# Mutating a minibinder against a Sulfolobaceae thioesterase domain-containing protein

The target is a thioesterase domain-containing protein from Sulfolobaceae.

Target sequence: MSVTQQDLITYIESHPMSKLLELKVEEITEDRVVVKFPFKELISIPGDMVHGGISMYVLDTVCWSVARLVSDTQVLTLELKFSFLEPLKGKEFRVIGKILKKGKRTIFAEGEIYNDKGKLCVKALGTFMKVN

Starting binder sequence: SSEEVWDKMEELYVALHELLVESRNDPEKFKVAADAKMVALDAMIKVILNEDSQSEEAMRKLLKIQVEAARPVYEKLGLPVSELEKYLQ

This is the structural model for those sequences.
């Protein structure tokens, strides 16, 4: 069953973890999901950088969301690959999920986190399987 | 067409994933299935990221690589290797 943009906003923003992070949807288009979240000491590690696990959570959220958006059925994550390119530091972060390829059985999505200077800090490649 | 070749690459990748799940309690079977699944995934990623890999001819070469990686999985699991020929049609 297909999902609406409002369904995705609710999915992304209403989860208790997302409320803790203050994760907010900035944009949803036909093949793209963009969210933002602020820096908080609660989610940091020494050096005022975001914990890598938080980065993985938000990237999973946007990759799955954009994959679900373009799917007429539920999707299951098969693989998530993360590349940590630079410590994630700053006051606010933008997370972008976009479709790389949609097939009959699989969906490939890409996720990116940018700091508030516009620098790419973390990248993800997500592989999803459509379920009947 | 290149779309038809993609469909076959996709089907074989999903089949290898399913064989990996079935093999989770047998380390030797799991290893051979995991290796094959990673080869299949790499081939699909090349098609996605590299325009030189998106022609039907290039994709058929990548699909053949997937099939060759899948052959030892079928052998190890006792599945008919001849079933892999459908992907090369």
């Amino acid at each position: 069953m297909s999902v609406t943009q409002q369904d995705l906003i609710t999915y992304i923003e209403s989860h208790p973890m997302s409320k803790l992070l203050e994760l907010k949807v900035e944009e949803i288009t036909e093949d793209r999901v963009v969210v933002k979240f602020p820096f908080k000491e609660l989610i940091s590690i020494p050096g005022d950088m975001v914990h890598g696990g938080i980065s993985m959570y938000v990237l999973d959220t946007v990759c799955w969301s954009v994959a679900r958006l373009v799917s007429d059925t539920q999707v299951l994550t098969l693989e998530l690959k993360f590349s940590f390119l630079e410590p994630l530091k700053g006051k606010e972060f933008r997370v972008i999920g976009k479709i790389l390829k949609k097939g009959k059985r699989t969906i490939f999505a890409e996720g990116e986190i940018y700091n508030d200077k516009g620098k790419l800090c973390v990248k993800a490649l997500g592989t999803f399987m459509k379920v009947n | 067409s290149s779309e038809e070749v993609w469909d076959k690459m996709e089907e074989l990748y999903v089949a290898l994933h399913e064989l990996l799940v079935e093999s989770r309690n047998d380390p030797e079977k799991f290893k051979v299935a995991a290796d094959a699944k990673m080869v299949a995934l790499d081939a699909m990623i090349k098609v996605i990221l590299n325009e030189d890999s998106q022609s039907e001819e290039a994709m058929r070469k990548l699909l053949k690589i997937q099939v060759e990686a899948a052959r030892p999985v079928y052998e190890k699991l006792g599945l008919p290797v001849s079933e892999l020929e459908k992907y090369l049609q």

All structures and binding outcomes described here are computed, not measured.

## E18F

The binder's E18, on helix 1, only grazes the target's R105. With phenylalanine in its place, the modelled interface improves, and the mutation is carried forward. F18 packs against the target's M129, so the gain probably comes from added hydrophobic contact.

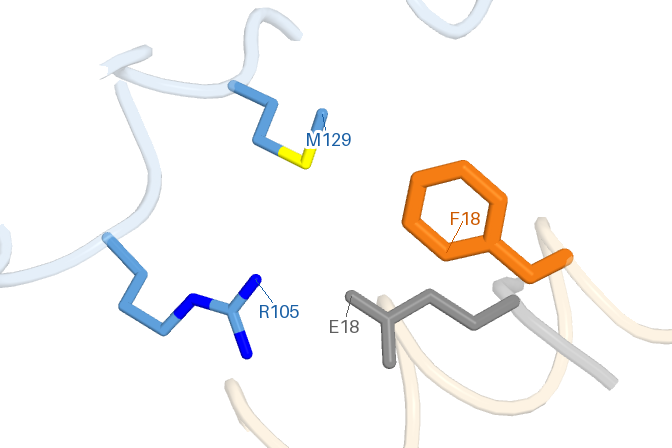
E18F, with the old side chain in gray, the new one in orange and the target's R105 and M129 in blue. Here and below, any dashes link polar atoms that lie close in one sampled model; the text counts only contacts that most of the models share.

## E10R/E11D

The binder's E10 hydrogen-bonds to the target's backbone at K104, R105 and T106, and to the T106 side chain, while its neighbor E11 forms a salt bridge with R105. The double mutant scores far below the best design so far and cannot be placed reliably on the target. Arginine probably cannot replace glutamate as a hydrogen-bond acceptor, though this mutant does not separate the two mutations.

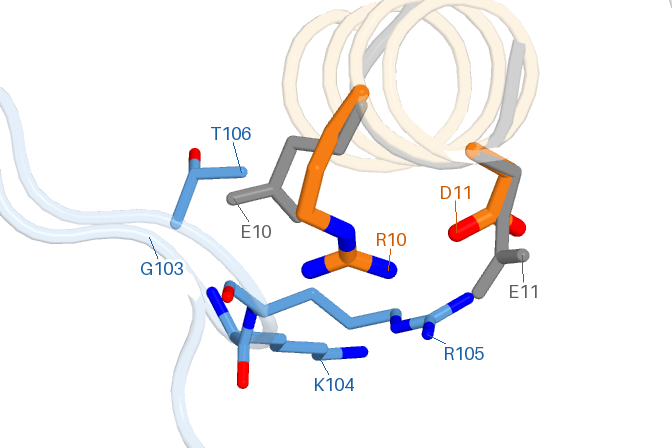
E10R/E11D laid onto the earlier design's pose, beside the target's G103, K104, R105 and T106.

## K37I/I48T

On binder helix 2, K37 forms a salt bridge with the target's E79, and I48 rests against the target's L100, K101 and F108. Changing both weakens the modelled interaction. I37 makes no lasting contact, while the smaller, more polar T48 keeps the same partners. The binder's Y13 also loses a hydrogen bond to E79. Either mutation could be responsible.

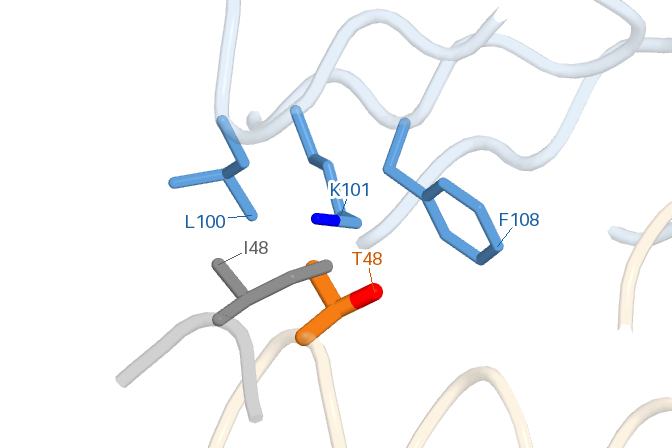
I48T with the target's L100, K101 and F108.

## D7K

This mutation reverses the charge of the binder's D7, which lies against the target's loop residue K104 and forms a salt bridge with it. The modelled interface deteriorates. K7 finds no stable partner, plausibly because the two lysines repel each other.

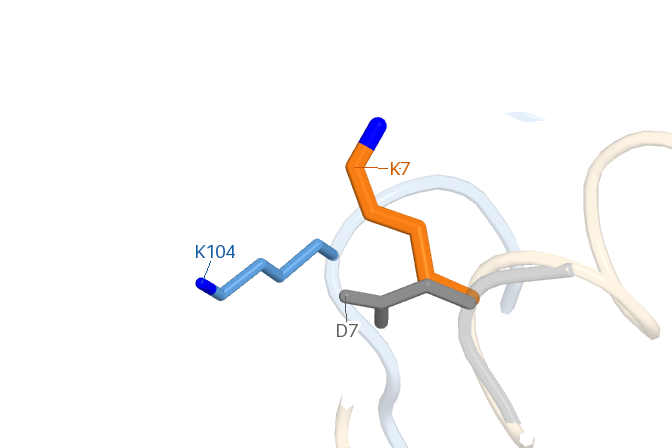
D7K beside the target's K104.

## D7E

Glutamate keeps the charge that pairs the binder's D7 with the target's K104 and adds a methylene group. The mutant scores above the best design so far and replaces it. E7 still touches K104, but without the salt bridge, and some contacts elsewhere disappear, so the contacts do not explain the gain.

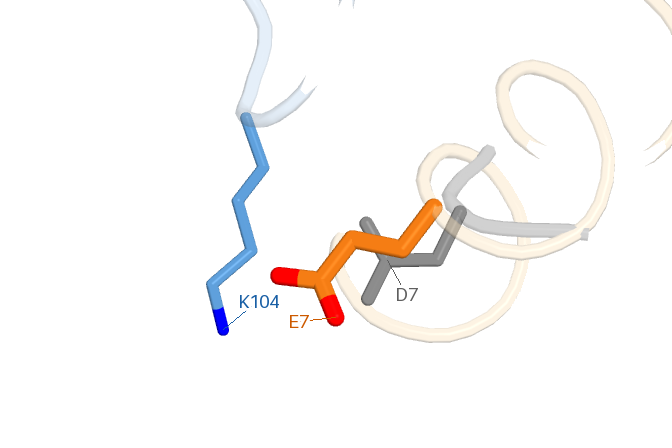
D7E beside the target's K104.

## E10Y

Tyrosine replaces the binder's E10, which nestles against the target from G103 to T106 and hydrogen-bonds to its backbone. The modelled interaction gets much weaker, and the binding pose becomes uncertain. A bulky, neutral ring probably cannot reproduce the way a carboxylate engages backbone NH groups.

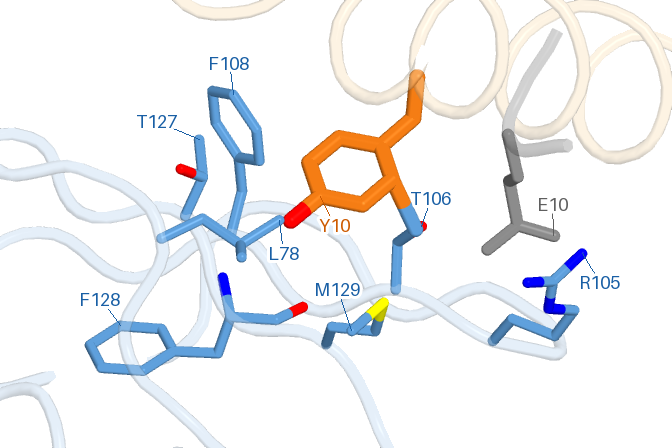
E10Y with target residues including R105, T106, F108 and M129.

## Y13T

The binder's Y13 packs against the target's L78 and T127 and hydrogen-bonds to T127. With threonine there, the modelled interface deteriorates sharply. T13 has no persistent contact, and the binder's K37 loses its salt bridge to the target's E79. Threonine keeps a hydroxyl but is likely too short to reach these strands.

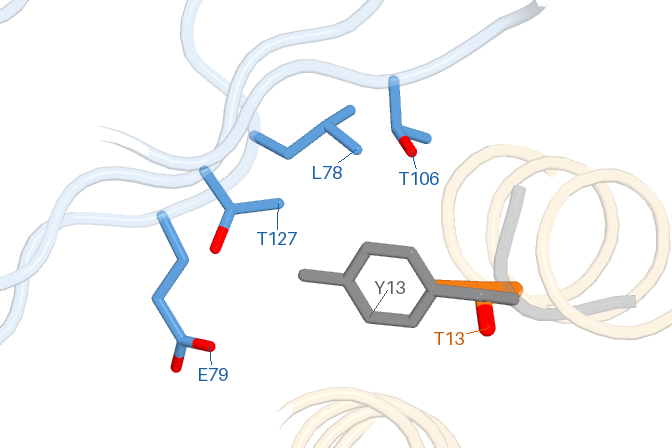
Y13T with the target's L78, E79, T106 and T127.

## E7P

Proline takes the place of the binder's E7, which leans on the target's K104. This mutant scores below the best design so far. P7 hardly reaches K104, and the binder's W6 loses contact with the target's F108. Proline removes the negative charge and may also distort helix 1, since it lacks a backbone NH.

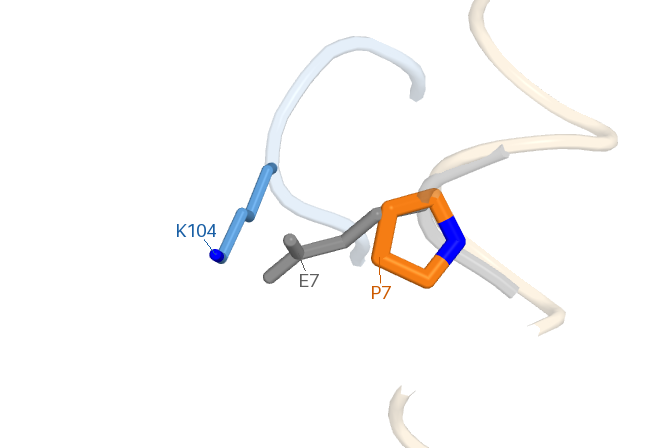
E7P beside the target's K104.

## M38Q/L49F

On binder helix 2, M38 just brushes the target's E79, and L49 has no consistent partner. Mutating both makes the modelled interaction stronger, and the pair is kept. Q38 makes no regular contact, whereas F49 reaches the target's L100. The binder's L41 and I45 also gain contacts with the target's L125 and F108, respectively. Broader hydrophobic packing is a plausible cause, but neither mutation can be credited alone.

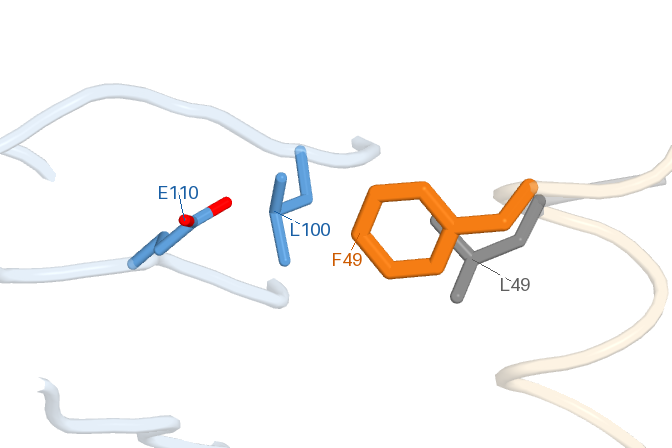
L49F with the target's L100 and E110.

## E7D

The binder's E7, still against the target's K104, now reverts to aspartate. The modelled interface deteriorates, so E7 stays. D7 regains the salt bridge, but the binder's L41 and I48 lose touch with the target's L125 and L100. The longer glutamate may let the binder sit more favorably, and an extra salt bridge need not mean a better model.

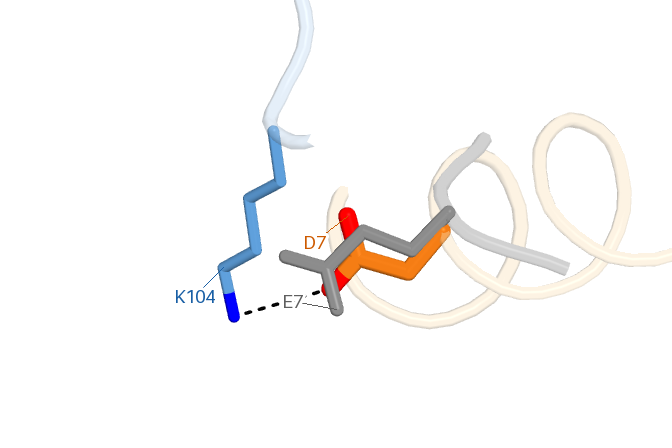
E7D beside the target's K104.

## I48L

Leucine replaces its isomer at the binder's I48, which contacts the target's L100, K101 and F108. The result scores far below the best design so far. L48 keeps those partners, but the binder's L41 and I45 come away from the target's L125 and F108, respectively. Isoleucine's shape may help seat helix 2, although the contacts only partly explain so large a drop.

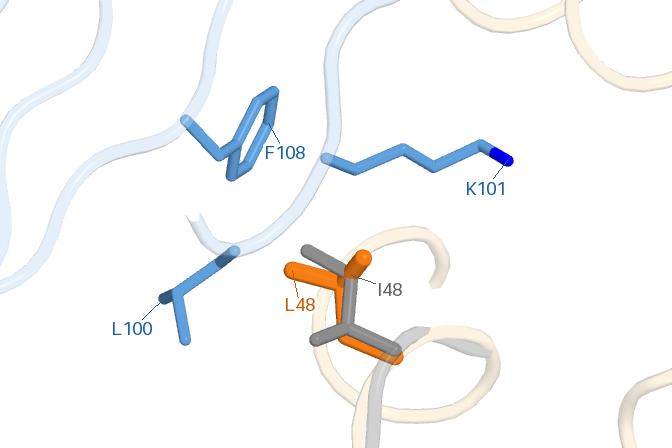
I48L with the target's L100, K101 and F108.

## I45F

The binder's I45 sits against the target's F108 and L125. Phenylalanine leaves the modelled interaction about as strong as before and is not adopted. F45 touches the same residues. Elsewhere, the binder's W6 regains F108 while its L41 loses L125, changes that may cancel out.

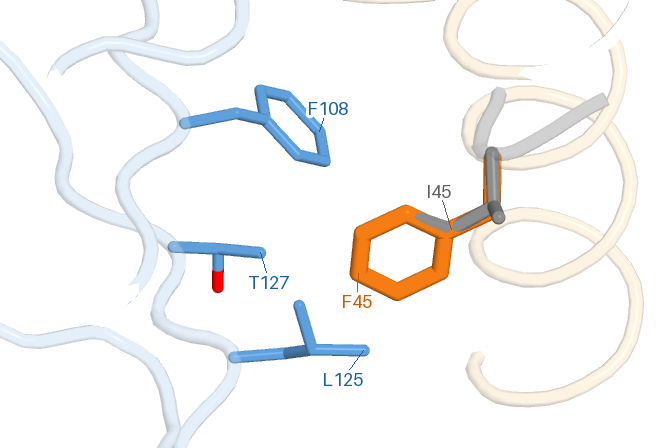
I45F with the target's F108, L125 and T127.

## E11D/A15D

On binder helix 1, E11 forms a salt bridge with the target's R105, and A15 has no stable contact. With aspartate at both positions, the mutant scores about level with the best design so far, which is retained. D11 and D15 each pair with R105, but some helix 2 packing is lost, perhaps offsetting any benefit. The tolerance of D11 here suggests that E10R caused the drop in E10R/E11D.

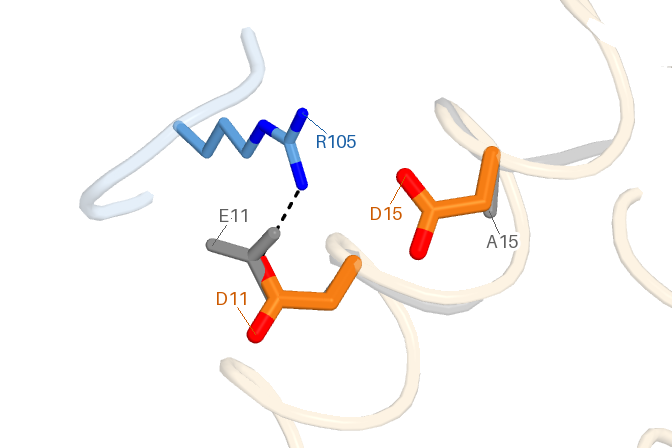
E11D/A15D beside the target's R105.

## E10H

Histidine replaces the binder's E10, the hydrogen-bond partner of the target's K104, R105 and T106. The modelled interface deteriorates severely, and no dependable pose emerges. Histidine can form hydrogen bonds, but like arginine and tyrosine it lacks the negative charge and geometry this site appears to need.

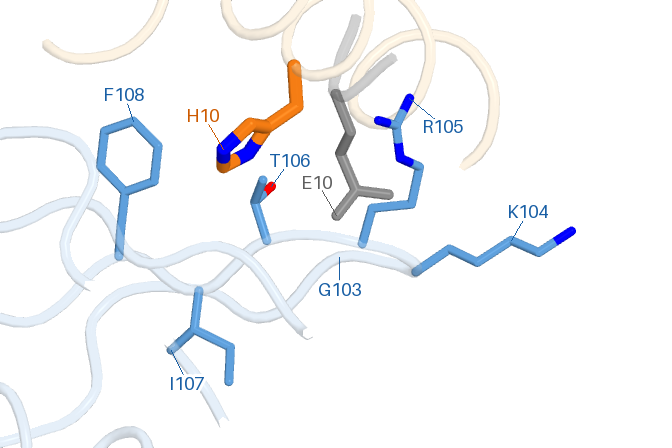
E10H with the target's residues G103 through F108.

## W6D

The binder's W6, whose ring lies against the target's K101, becomes aspartate. The modelled interaction gets far weaker. D6 forms a salt bridge with K101, but the binder's E10 loses its hydrogen bond to the target's T106 backbone. The ion pair apparently cannot replace the large ring's packing, which may also help position E10.

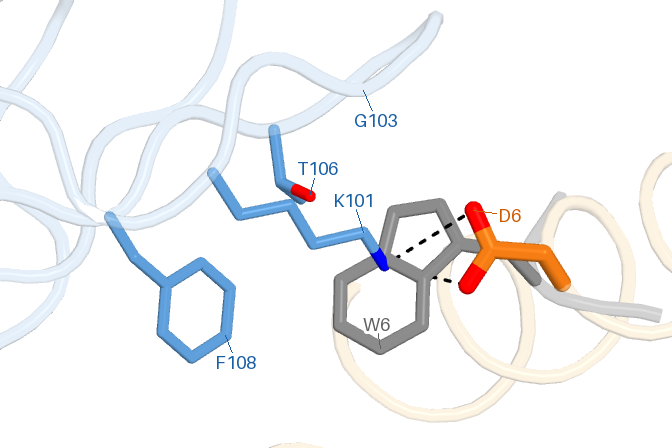
W6D with the target's K101, G103, T106 and F108.

## Y13H/F49M

The binder's Y13 now packs against the target's L78 and T127 and hydrogen-bonds to E79 and T127, while the binder's F49 touches the target's L100. This double mutant scores far below the best design so far. M49 still reaches L100, but H13 only skims L78 and T127 and loses the hydrogen bonds. Together with Y13T, that points to position 13, though F49M may contribute.

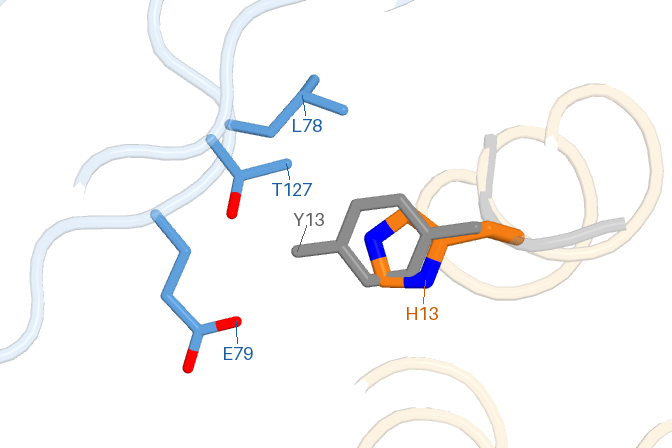
Y13H with the target's L78, E79 and T127.

## D7E/E18F/M38Q/L49F together

The best design overall carries D7E/E18F/M38Q/L49F. It scores far above the starting binder, and its interface is predicted with confidence.

Final binder sequence: SSEEVWEKMEELYVALHFLLVESRNDPEKFKVAADAKQVALDAMIKVIFNEDSQSEEAMRKLLKIQVEAARPVYEKLGLPVSELEKYLQ

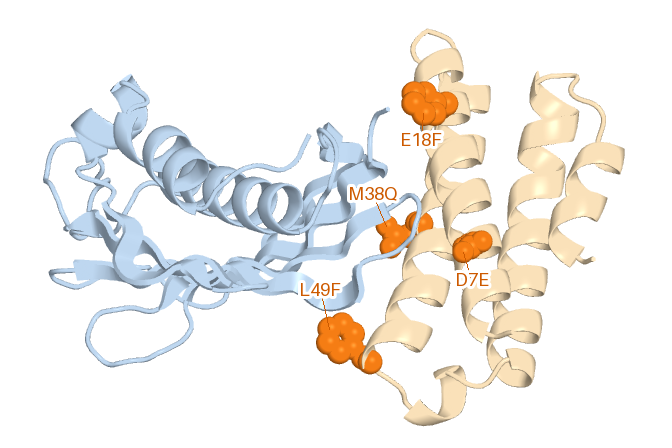
The final complex, with the target in pale blue, the binder in pale orange and the D7E/E18F/M38Q/L49F side chains as orange spheres.

## What this target wants from a binder

On binder helix 1, the predictions strongly favor E10 for hydrogen bonds to the target's K104–T106 backbone, a large ring at W6 against the target's K101, and Y13 for packing and hydrogen bonding around the target's L78, E79 and T127. They also prefer glutamate at position 7, beside the target's K104, and phenylalanine at 18, against its M129. An acidic residue at 11 pairs with the target's R105.

On binder helix 2, they favor a hydrophobic face of L41, M44, I45, I48 and F49 over the target's L100, F108 and L125, with the binder's K37 paired to the target's E79. Position 45 accepts phenylalanine, whereas position 48 strongly prefers isoleucine to leucine.

The predictions argue against replacing the binder's E10, shrinking W6 or Y13, putting lysine or proline at position 7, or giving up packing to gain a salt bridge.